# Designing a minibinder for a Pseudomonadota response regulator

Target, a response regulator from Pseudomonadota (possibly one domain): MRKVLCIEDDHDTAQEIASELRRVGFVVECADDGLRGLELALAGGFDAITLDRMLAGLDGLQVITRLRAAGVQTPVLMISALTDVDDRIRGLRAGGDDYLVKPFVSEEMATRIHVLLRRHID

Starting binder: SEKEEVLEKIFELMEIIYEIWDIMEALLKKGDEEAKKLFEKLKKILKKVTAKRKDYVYKYKRLKKEEEEEEEREGRR

Computed backbone of the complex, before any changes:
């Protein structure tokens, strides 16, 4: 069974993400801050990560940057309210694998995660 | 159904956004004056497309909520 780490500091958003991913068959663990999320991701055991771009403290760009610097290649779906191309480029250059804008519908989330898992294995 | 049609529009608009992003990234790499002018045009288009997709997302969530409330009133719980 595939396991996803959800790094999101907004409780309602985290529950929306977790509920949908569980509904489609994932095991989901949530971290409500960037440092805890980074710690869990570094420990391993996840097949994919959803990572909010806008986190207090250690923000999403810092999380993905440190994760990739440590050699961890777990696929990351960046999630953000920002739609400008500069933020997308910064996220992908930092090591993010795909990008989803807020607001989103749960079907979009599931589709993006399945695409990431297919690309990573292939 | 109206809900399913709205969902198709959301996915369609997101595909357009991805295509615009890919073109804008290529224009940034090219970097000449003509590429900068096209980038600014696409930035305006991207803003319009993302705003339209956002409207459909909220419409979809409303339709989904209304459908769930109707099912509850029909006594299926």
């Amino acid at each position: 069974m595939r396991k996803v780490l959800c790094i999101e500091d907004d409780h309602d958003t985290a529950q929306e993400i977790a509920s949908e991913l569980r509904r489609v068959g994932f095991v989901v663990e949530c971290a409500d801050d960037g440092l805890r999320g980074l710690e869990l991701a570094l420990a391993g055991g996840f097949d994919a990560i959803t990572l909010d771009r806008m986190l207090a403290g250690l923000d999403g760009l810092q999380v993905i940057t440190r994760l990739r610097a440590a050699g961890v290649q777990t696929p990351v779906l960046m999630i953000s309210a920002l739609t400008d191309v500069d933020d997308r480029i910064r996220g992908l250059r930092a090591g993010g694998d795909d990008y989803l804008v807020k607001p989103f519908v749960s079907e979009e989330m599931a589709t993006r995660i399945h695409v990431l898992l297919r690309r990573h294995i292939d | 159904s109206e809900k399913e049609e709205v969902l198709e529009k959301i996915f369609e608009l997101m595909e357009i956004i991805y295509e615009i992003w890919d073109i804008m990234e290529a224009l940034l790499k090219k970097g000449d004056e003509e590429a900068k002018k096209l980038f600014e045009k696409l930035k305006k288009i991207l803003k319009k497309v993302t705003a339209k997709r956002k409207d459909y997302v909220y419409k979809y969530k409303r339709l989904k909520k209304e459908e769930e409330e109707e099912e509850e009133r029909e006594g299926r719980r």

All structures and binding outcomes here are computer predictions, not measurements.

## Mutant 1

With the starting binder as the template, what does p.Val57Leu/p.Tyr60Met do in helix 2?

Result: Predicted affinity falls sharply. In the template, Val57 rests against target Pro103, Phe104 and Val105, while Tyr60 touches Val105 and hydrogen-bonds to Glu107. Leucine may be too long and methionine lacks the hydroxyl, but the mutant has no reliable docking to confirm either reason.

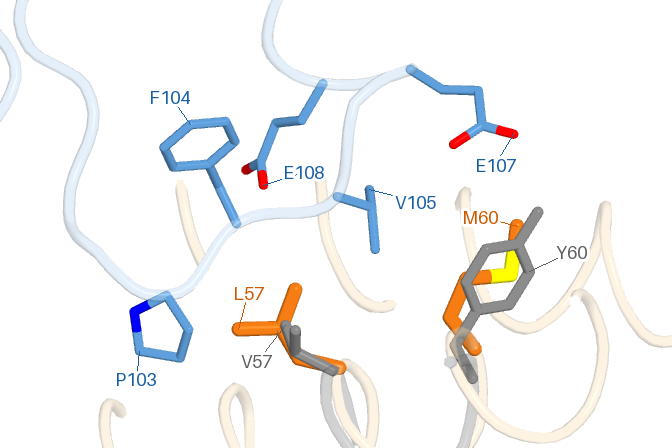
p.Val57Leu/p.Tyr60Met near target Pro103, Val105 and Glu107, with old side chains gray, new ones orange and target residues blue. The close-ups each come from a single predicted structure, whose polar contacts are dashed; the description keeps to bonds found in a majority of the models.

## Mutant 2

How does p.Glu25Asp/p.Leu28Ala/p.Tyr60Arg fare?

Result: It is predicted to destabilize the complex severely, and no trustworthy arrangement emerges. Shortening Glu25 in helix 1 may cost its salt bridge to target Arg88 and its packing on Ile89, while Leu28 has little contact to lose. Arg60 could pair with target Glu107 but lacks tyrosine's ring.

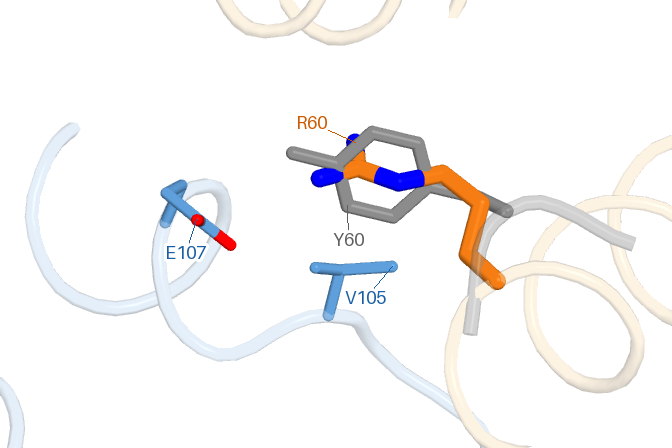
p.Tyr60Arg beside target Val105 and Glu107.

## Mutant 3

What follows from p.Lys29Glu/p.Thr50Leu?

Result: The pair is predicted to strengthen binding and becomes the template. Position 29 in helix 1 has no lasting target contact either way. In helix 2, Leu50 sits against target Thr83 as threonine does, and its larger nonpolar surface may cover that residue better. Binder Tyr18 loses its hydrogen bond to target Asp98.

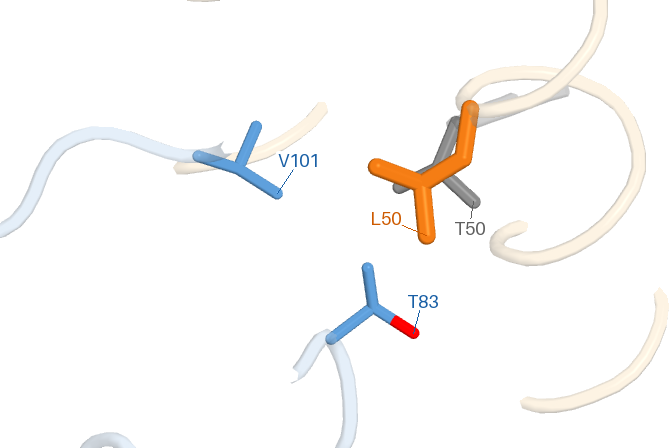
p.Thr50Leu beside target Thr83 and Val101.

## Mutant 4

What is the effect of p.Ile10Leu/p.Glu15Pro/p.Val57Ala?

Result: Predicted affinity falls. In helix 1, Leu10 keeps target Val105 but loses Glu108, and Pro15 gives up a salt bridge to Arg112 and may distort the helix. Ala57 only grazes the target loop that valine covers. Binder Met14 also leaves target Val101.

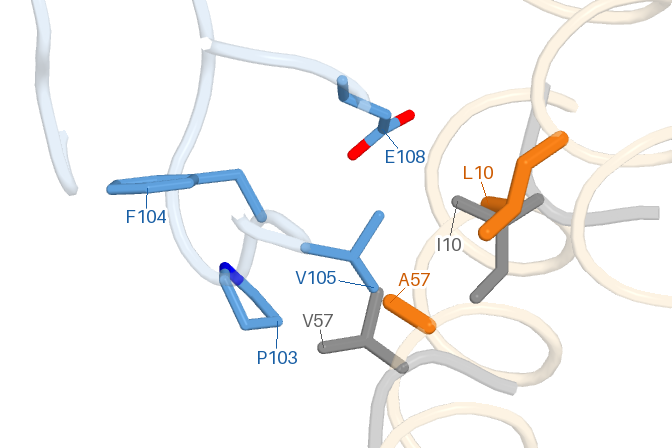
p.Val57Ala and p.Ile10Leu near target Pro103, Val105 and Glu108.

## Mutant 5

What happens with p.Leu50Ile/p.Arg53Gln/p.Val57Asp, all in helix 2?

Result: Binding is predicted to weaken greatly, with the binder's placement left uncertain. The template's Arg53 bonds to the backbone of target Val101 and Pro103 and forms a salt bridge with Glu108, which neutral glutamine cannot do. Asp57 would bring charge to a nonpolar patch, and Ile50 reshapes the side chain facing target Thr83.

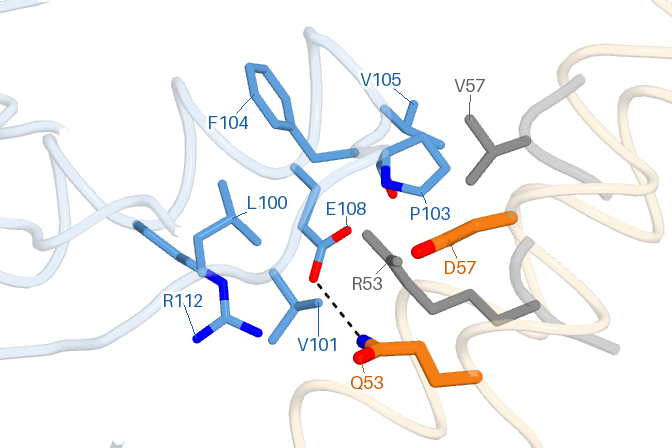
p.Val57Asp and p.Arg53Gln near target Val101, Pro103, Val105 and Glu108.

## Mutant 6

How does the complex respond to p.Met24Arg/p.Lys61Gly?

Result: The mutations are predicted to destabilize it. Arg24 in helix 1 retains methionine's contact with target Val85. The likelier cost is in helix 2, where Gly61 loses lysine's salt bridge to target Glu16 and hydrogen bond to the Phe104 backbone. Glycine also tends to loosen helices.

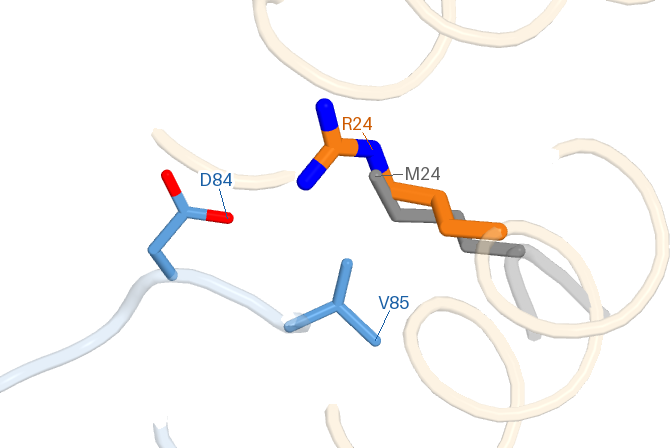
p.Met24Arg beside target Asp84 and Val85.

## Mutant 7

What does p.Asp22Tyr/p.Leu28Ile do in helix 1?

Result: Predicted affinity is essentially unchanged, and the template stays. Tyr22 loses the salt bridge to target Arg88, perhaps tolerably because binder Glu25 also pairs with that arginine. Ile28, like leucine, only skims the target.

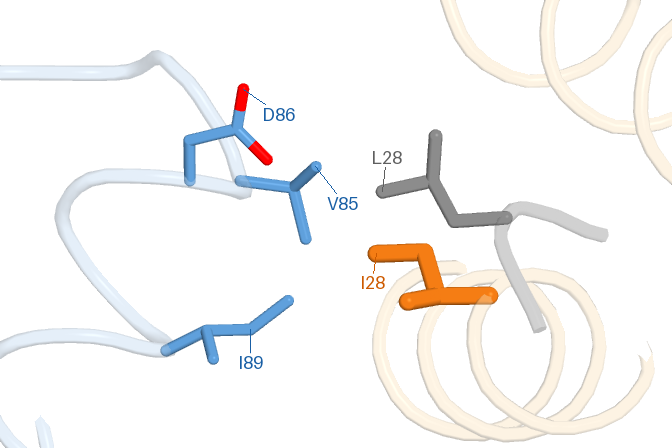
p.Leu28Ile near target Val85, Asp86 and Ile89.

## Mutant 8

What comes of p.Glu12Ser/p.Tyr18Asp/p.Met24Gln in helix 1?

Result: Predicted affinity rises, making this the template. Tyr18 leans on target Arg112 and hydrogen-bonds to the Tyr99 backbone, whereas Asp18 forms a salt bridge with Arg112, which binder Glu15 releases. That charge pairing plausibly helps, though it is not tested alone. Gln24 still touches target Val85, and position 12 stays clear of the interface.

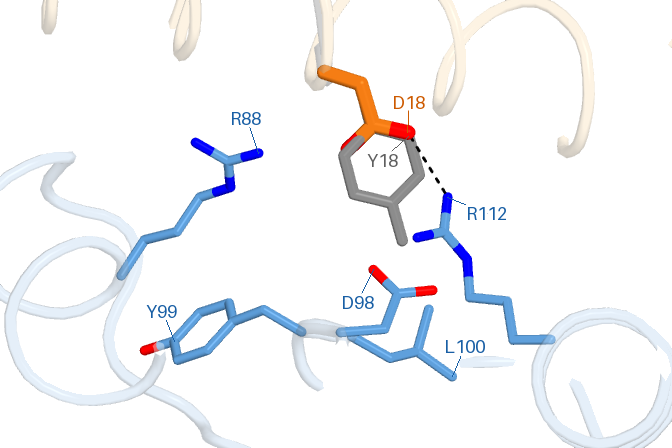
p.Tyr18Asp near target Asp98, Tyr99 and Arg112.

## Mutant 9

How does p.Trp21Ser/p.Phe39Met compare with the template?

Result: It is predicted to weaken binding. Trp21 in helix 1 spans target Thr83, Val85, Arg88, Tyr99 and Val101 and hydrogen-bonds to the Thr83 backbone. Serine offers only a hydrogen bond to Arg88, probably a poor trade for the large ring. In helix 2, Met39 largely gives up phenylalanine's contact with target Val85.

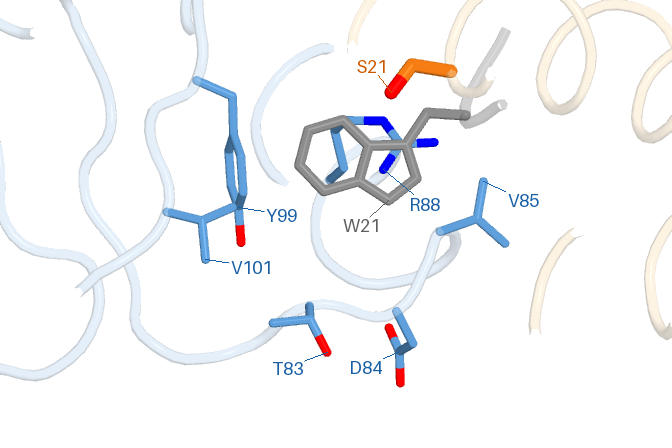
p.Trp21Ser near target Thr83, Val85, Arg88, Tyr99 and Val101.

## Mutant 10

What does p.Met14Lys/p.Arg53Pro bring?

Result: Predicted affinity drops steeply. Lys14 in helix 1 trades packing on target Val101 for a salt bridge to Glu108. Pro53 loses arginine's bonds to target Pro103 and Glu108 and may kink helix 2. Binder Leu7, Ile10 and Phe11 each lose a contact while others form at target Val85 and Ile89, suggesting that the binder shifts.

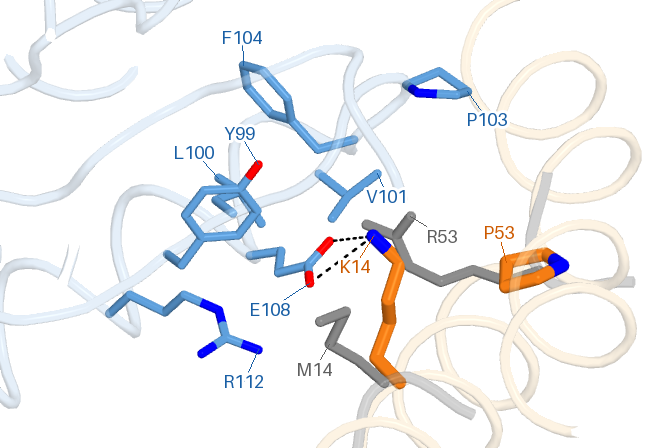
p.Met14Lys/p.Arg53Pro near target Val101, Pro103 and Glu108.

## Mutant 11

What is the outcome of p.Met14Ser/p.Phe39Val?

Result: The pair is predicted to stabilize the complex and is carried forward as the template. Ser14 exchanges packing on target Val101 for a hydrogen bond to Glu108. Val39 no longer reaches target Val85, but Lys43, one turn along helix 2, gains a salt bridge to target Asp84. The new polar links may outweigh the lost packing.

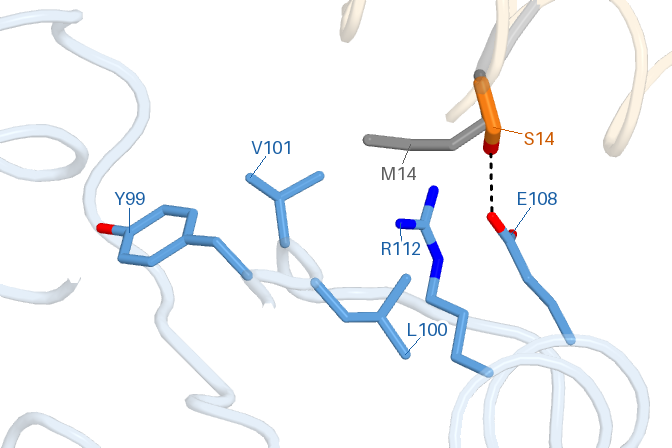
p.Met14Ser near target Val101, Glu108 and Arg112.

## Mutant 12

What does p.Ser14Ala/p.Lys43Gln do?

Result: Binding is predicted to weaken. Ala14 has no hydroxyl for target Glu108, and Gln43 has no charge for Asp84. Binder Ile10, Phe11 and Leu28 gain packing, apparently without compensating. This supports a role for the polar links without separating them.

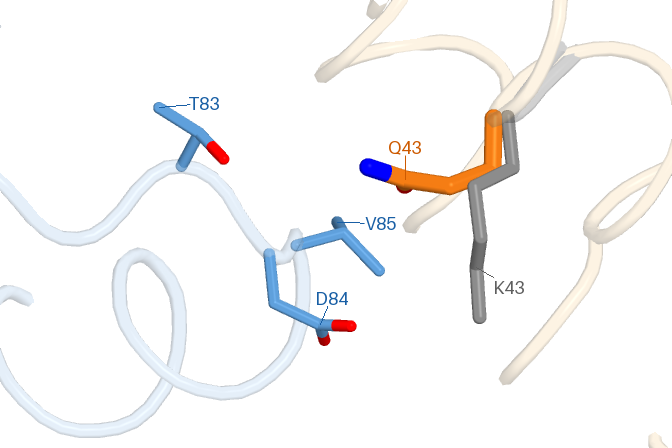
p.Lys43Gln beside target Thr83, Asp84 and Val85.

## Mutant 13

How does p.Ser14Gln/p.Asp18Glu fare in helix 1?

Result: A large fall in affinity is predicted. Gln14 loses the hydrogen bond to target Glu108 and merely brushes its surroundings. Glu18 still pairs with target Arg112, but its longer side chain brings negative charge close to Asp98, probably causing repulsion.

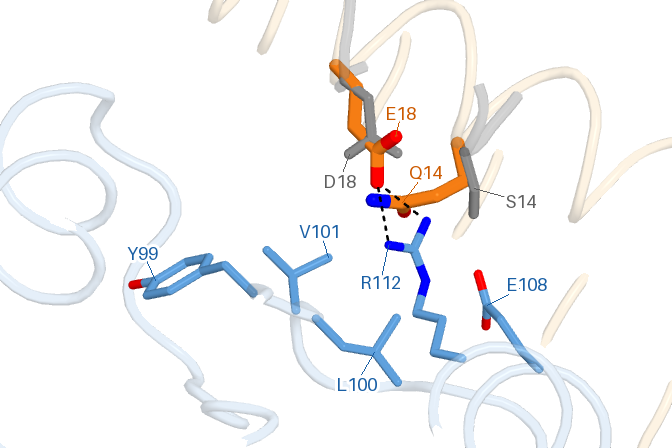
p.Ser14Gln/p.Asp18Glu near target Tyr99, Glu108 and Arg112.

## Mutant 14

What follows from p.Leu7Phe/p.Ile10Val/p.Ser14Tyr in helix 1?

Result: The mutations are predicted to destabilize the complex. Phe7 extends from target Glu107 to Val105 and Glu108, and Val10 keeps Val105. Tyr14 loses the Glu108 hydrogen bond but bonds to the backbone of target Tyr99 and Val101 and packs on Leu100, Val101 and Arg112. These richer contacts do not explain the decline.

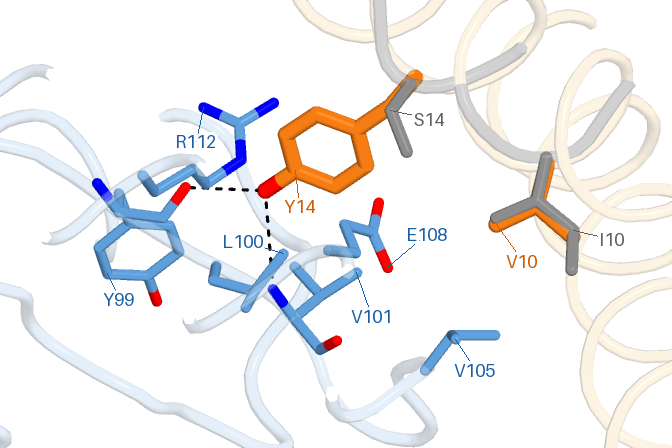
p.Ser14Tyr and p.Ile10Val near target Tyr99, Val101, Val105 and Glu108.

## Mutant 15

What is the effect of p.Asp18Tyr/p.Val57Ile?

Result: Predicted affinity falls. Tyr18 regains its hydrogen bond to the target Tyr99 backbone but replaces the Arg112 salt bridge with packing. Ile57 touches the same loop residues as valine. Together with mutant 8, this suggests a preference for aspartate at 18, though isoleucine's extra bulk could contribute.

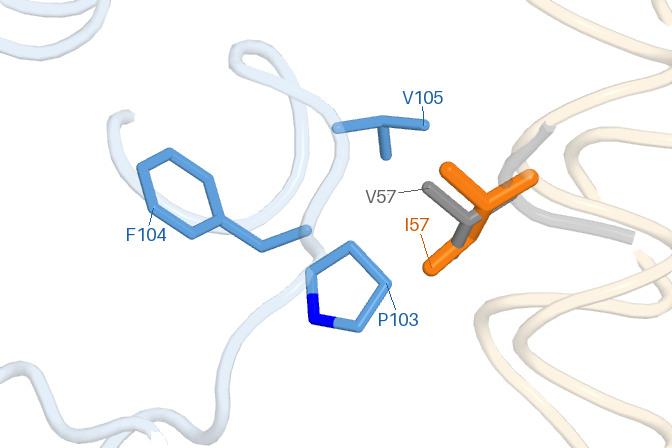
p.Val57Ile beside target Pro103, Phe104 and Val105.

## Mutant 16

What happens with p.Phe11Ala/p.Leu28Pro/p.Tyr60Phe?

Result: This combination is predicted to weaken binding. Ala11 loses the ring's packing on target Glu108 and Thr111, and Pro28 may disturb helix 1. Phe60 still lies against target Val105 and Glu107 but cannot form tyrosine's hydrogen bond. The bridge from binder Lys43 to target Asp84 also disappears.

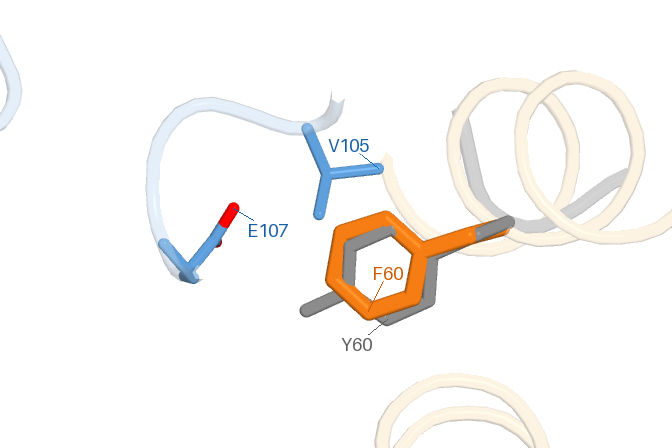
p.Tyr60Phe beside target Val105 and Glu107.

## Mutant 17

How does the complex respond to p.Ser14Phe/p.Trp21Phe/p.Lys37Glu?

Result: It is predicted to be strongly destabilized. Phe14 rests on target Arg112 instead of bonding to Glu108. Phe21, smaller than tryptophan and lacking its ring nitrogen, keeps only target Val85 and Arg88. Position 37 in helix 2 has no lasting target contact either way, but binder Lys43 again loses its bridge.

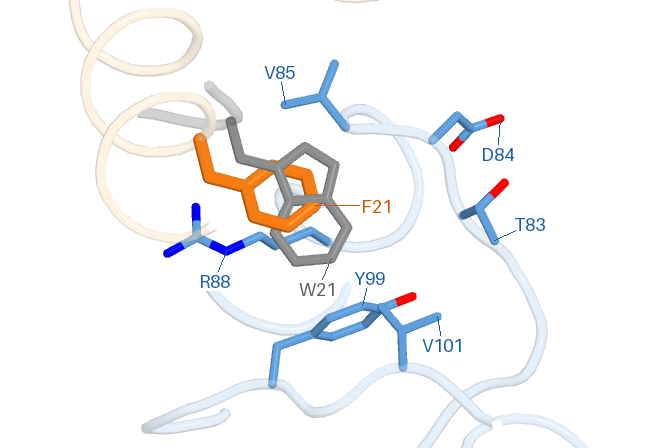
p.Trp21Phe near target Thr83, Val85, Arg88, Tyr99 and Val101.

## What does this target want from a binder?

The best design is mutant 11, which carries p.Glu12Ser/p.Met14Ser/p.Tyr18Asp/p.Met24Gln/p.Lys29Glu/p.Phe39Val/p.Thr50Leu. It is predicted to bind far more strongly than the starting binder, with a confidently modelled interface.

Final binder: SEKEEVLEKIFSLSEIIDEIWDIQEALLEKGDEEAKKLVEKLKKILKKVLAKRKDYVYKYKRLKKEEEEEEEREGRR

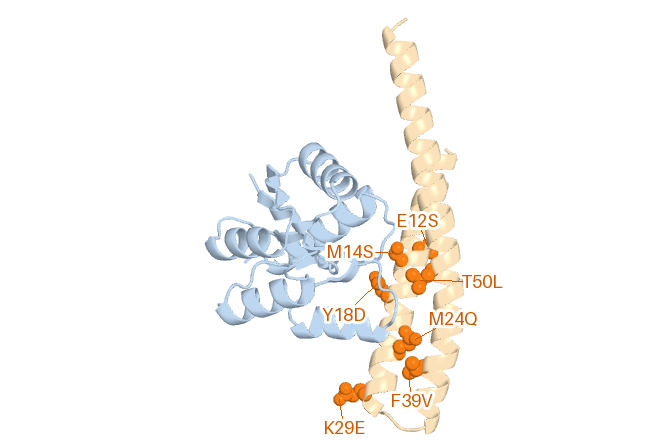
The final complex, with the target pale blue, the binder pale orange and side chains that differ from the start as orange spheres.

Every mutant combines mutations, so preferences at single positions are inferences. On binder helix 1, the predictions favor a broad Trp21 across target Thr83, Val85, Arg88, Tyr99 and Val101, a small hydroxyl at 14 for Glu108, and a short acid at 18 for Arg112. Binder Glu25 pairs with target Arg88, while Leu7, Ile10 and Phe11 supply packing from target Val105 to Thr111.

On helix 2, they favor Leu50 against target Thr83, a compact nonpolar Val57 on the Pro103 to Val105 loop, and Tyr60 with its hydroxyl for Glu107. Positive side chains at binder positions 43, 53, 61 and 64 meet target Asp84, Glu108, Glu16 and Glu107, respectively.

The predictions argue against helix prolines, a smaller residue at 21, bulk at 14, a longer acid at 18, removing the charges at 43, 53 or 61, and replacing Val57 or Tyr60.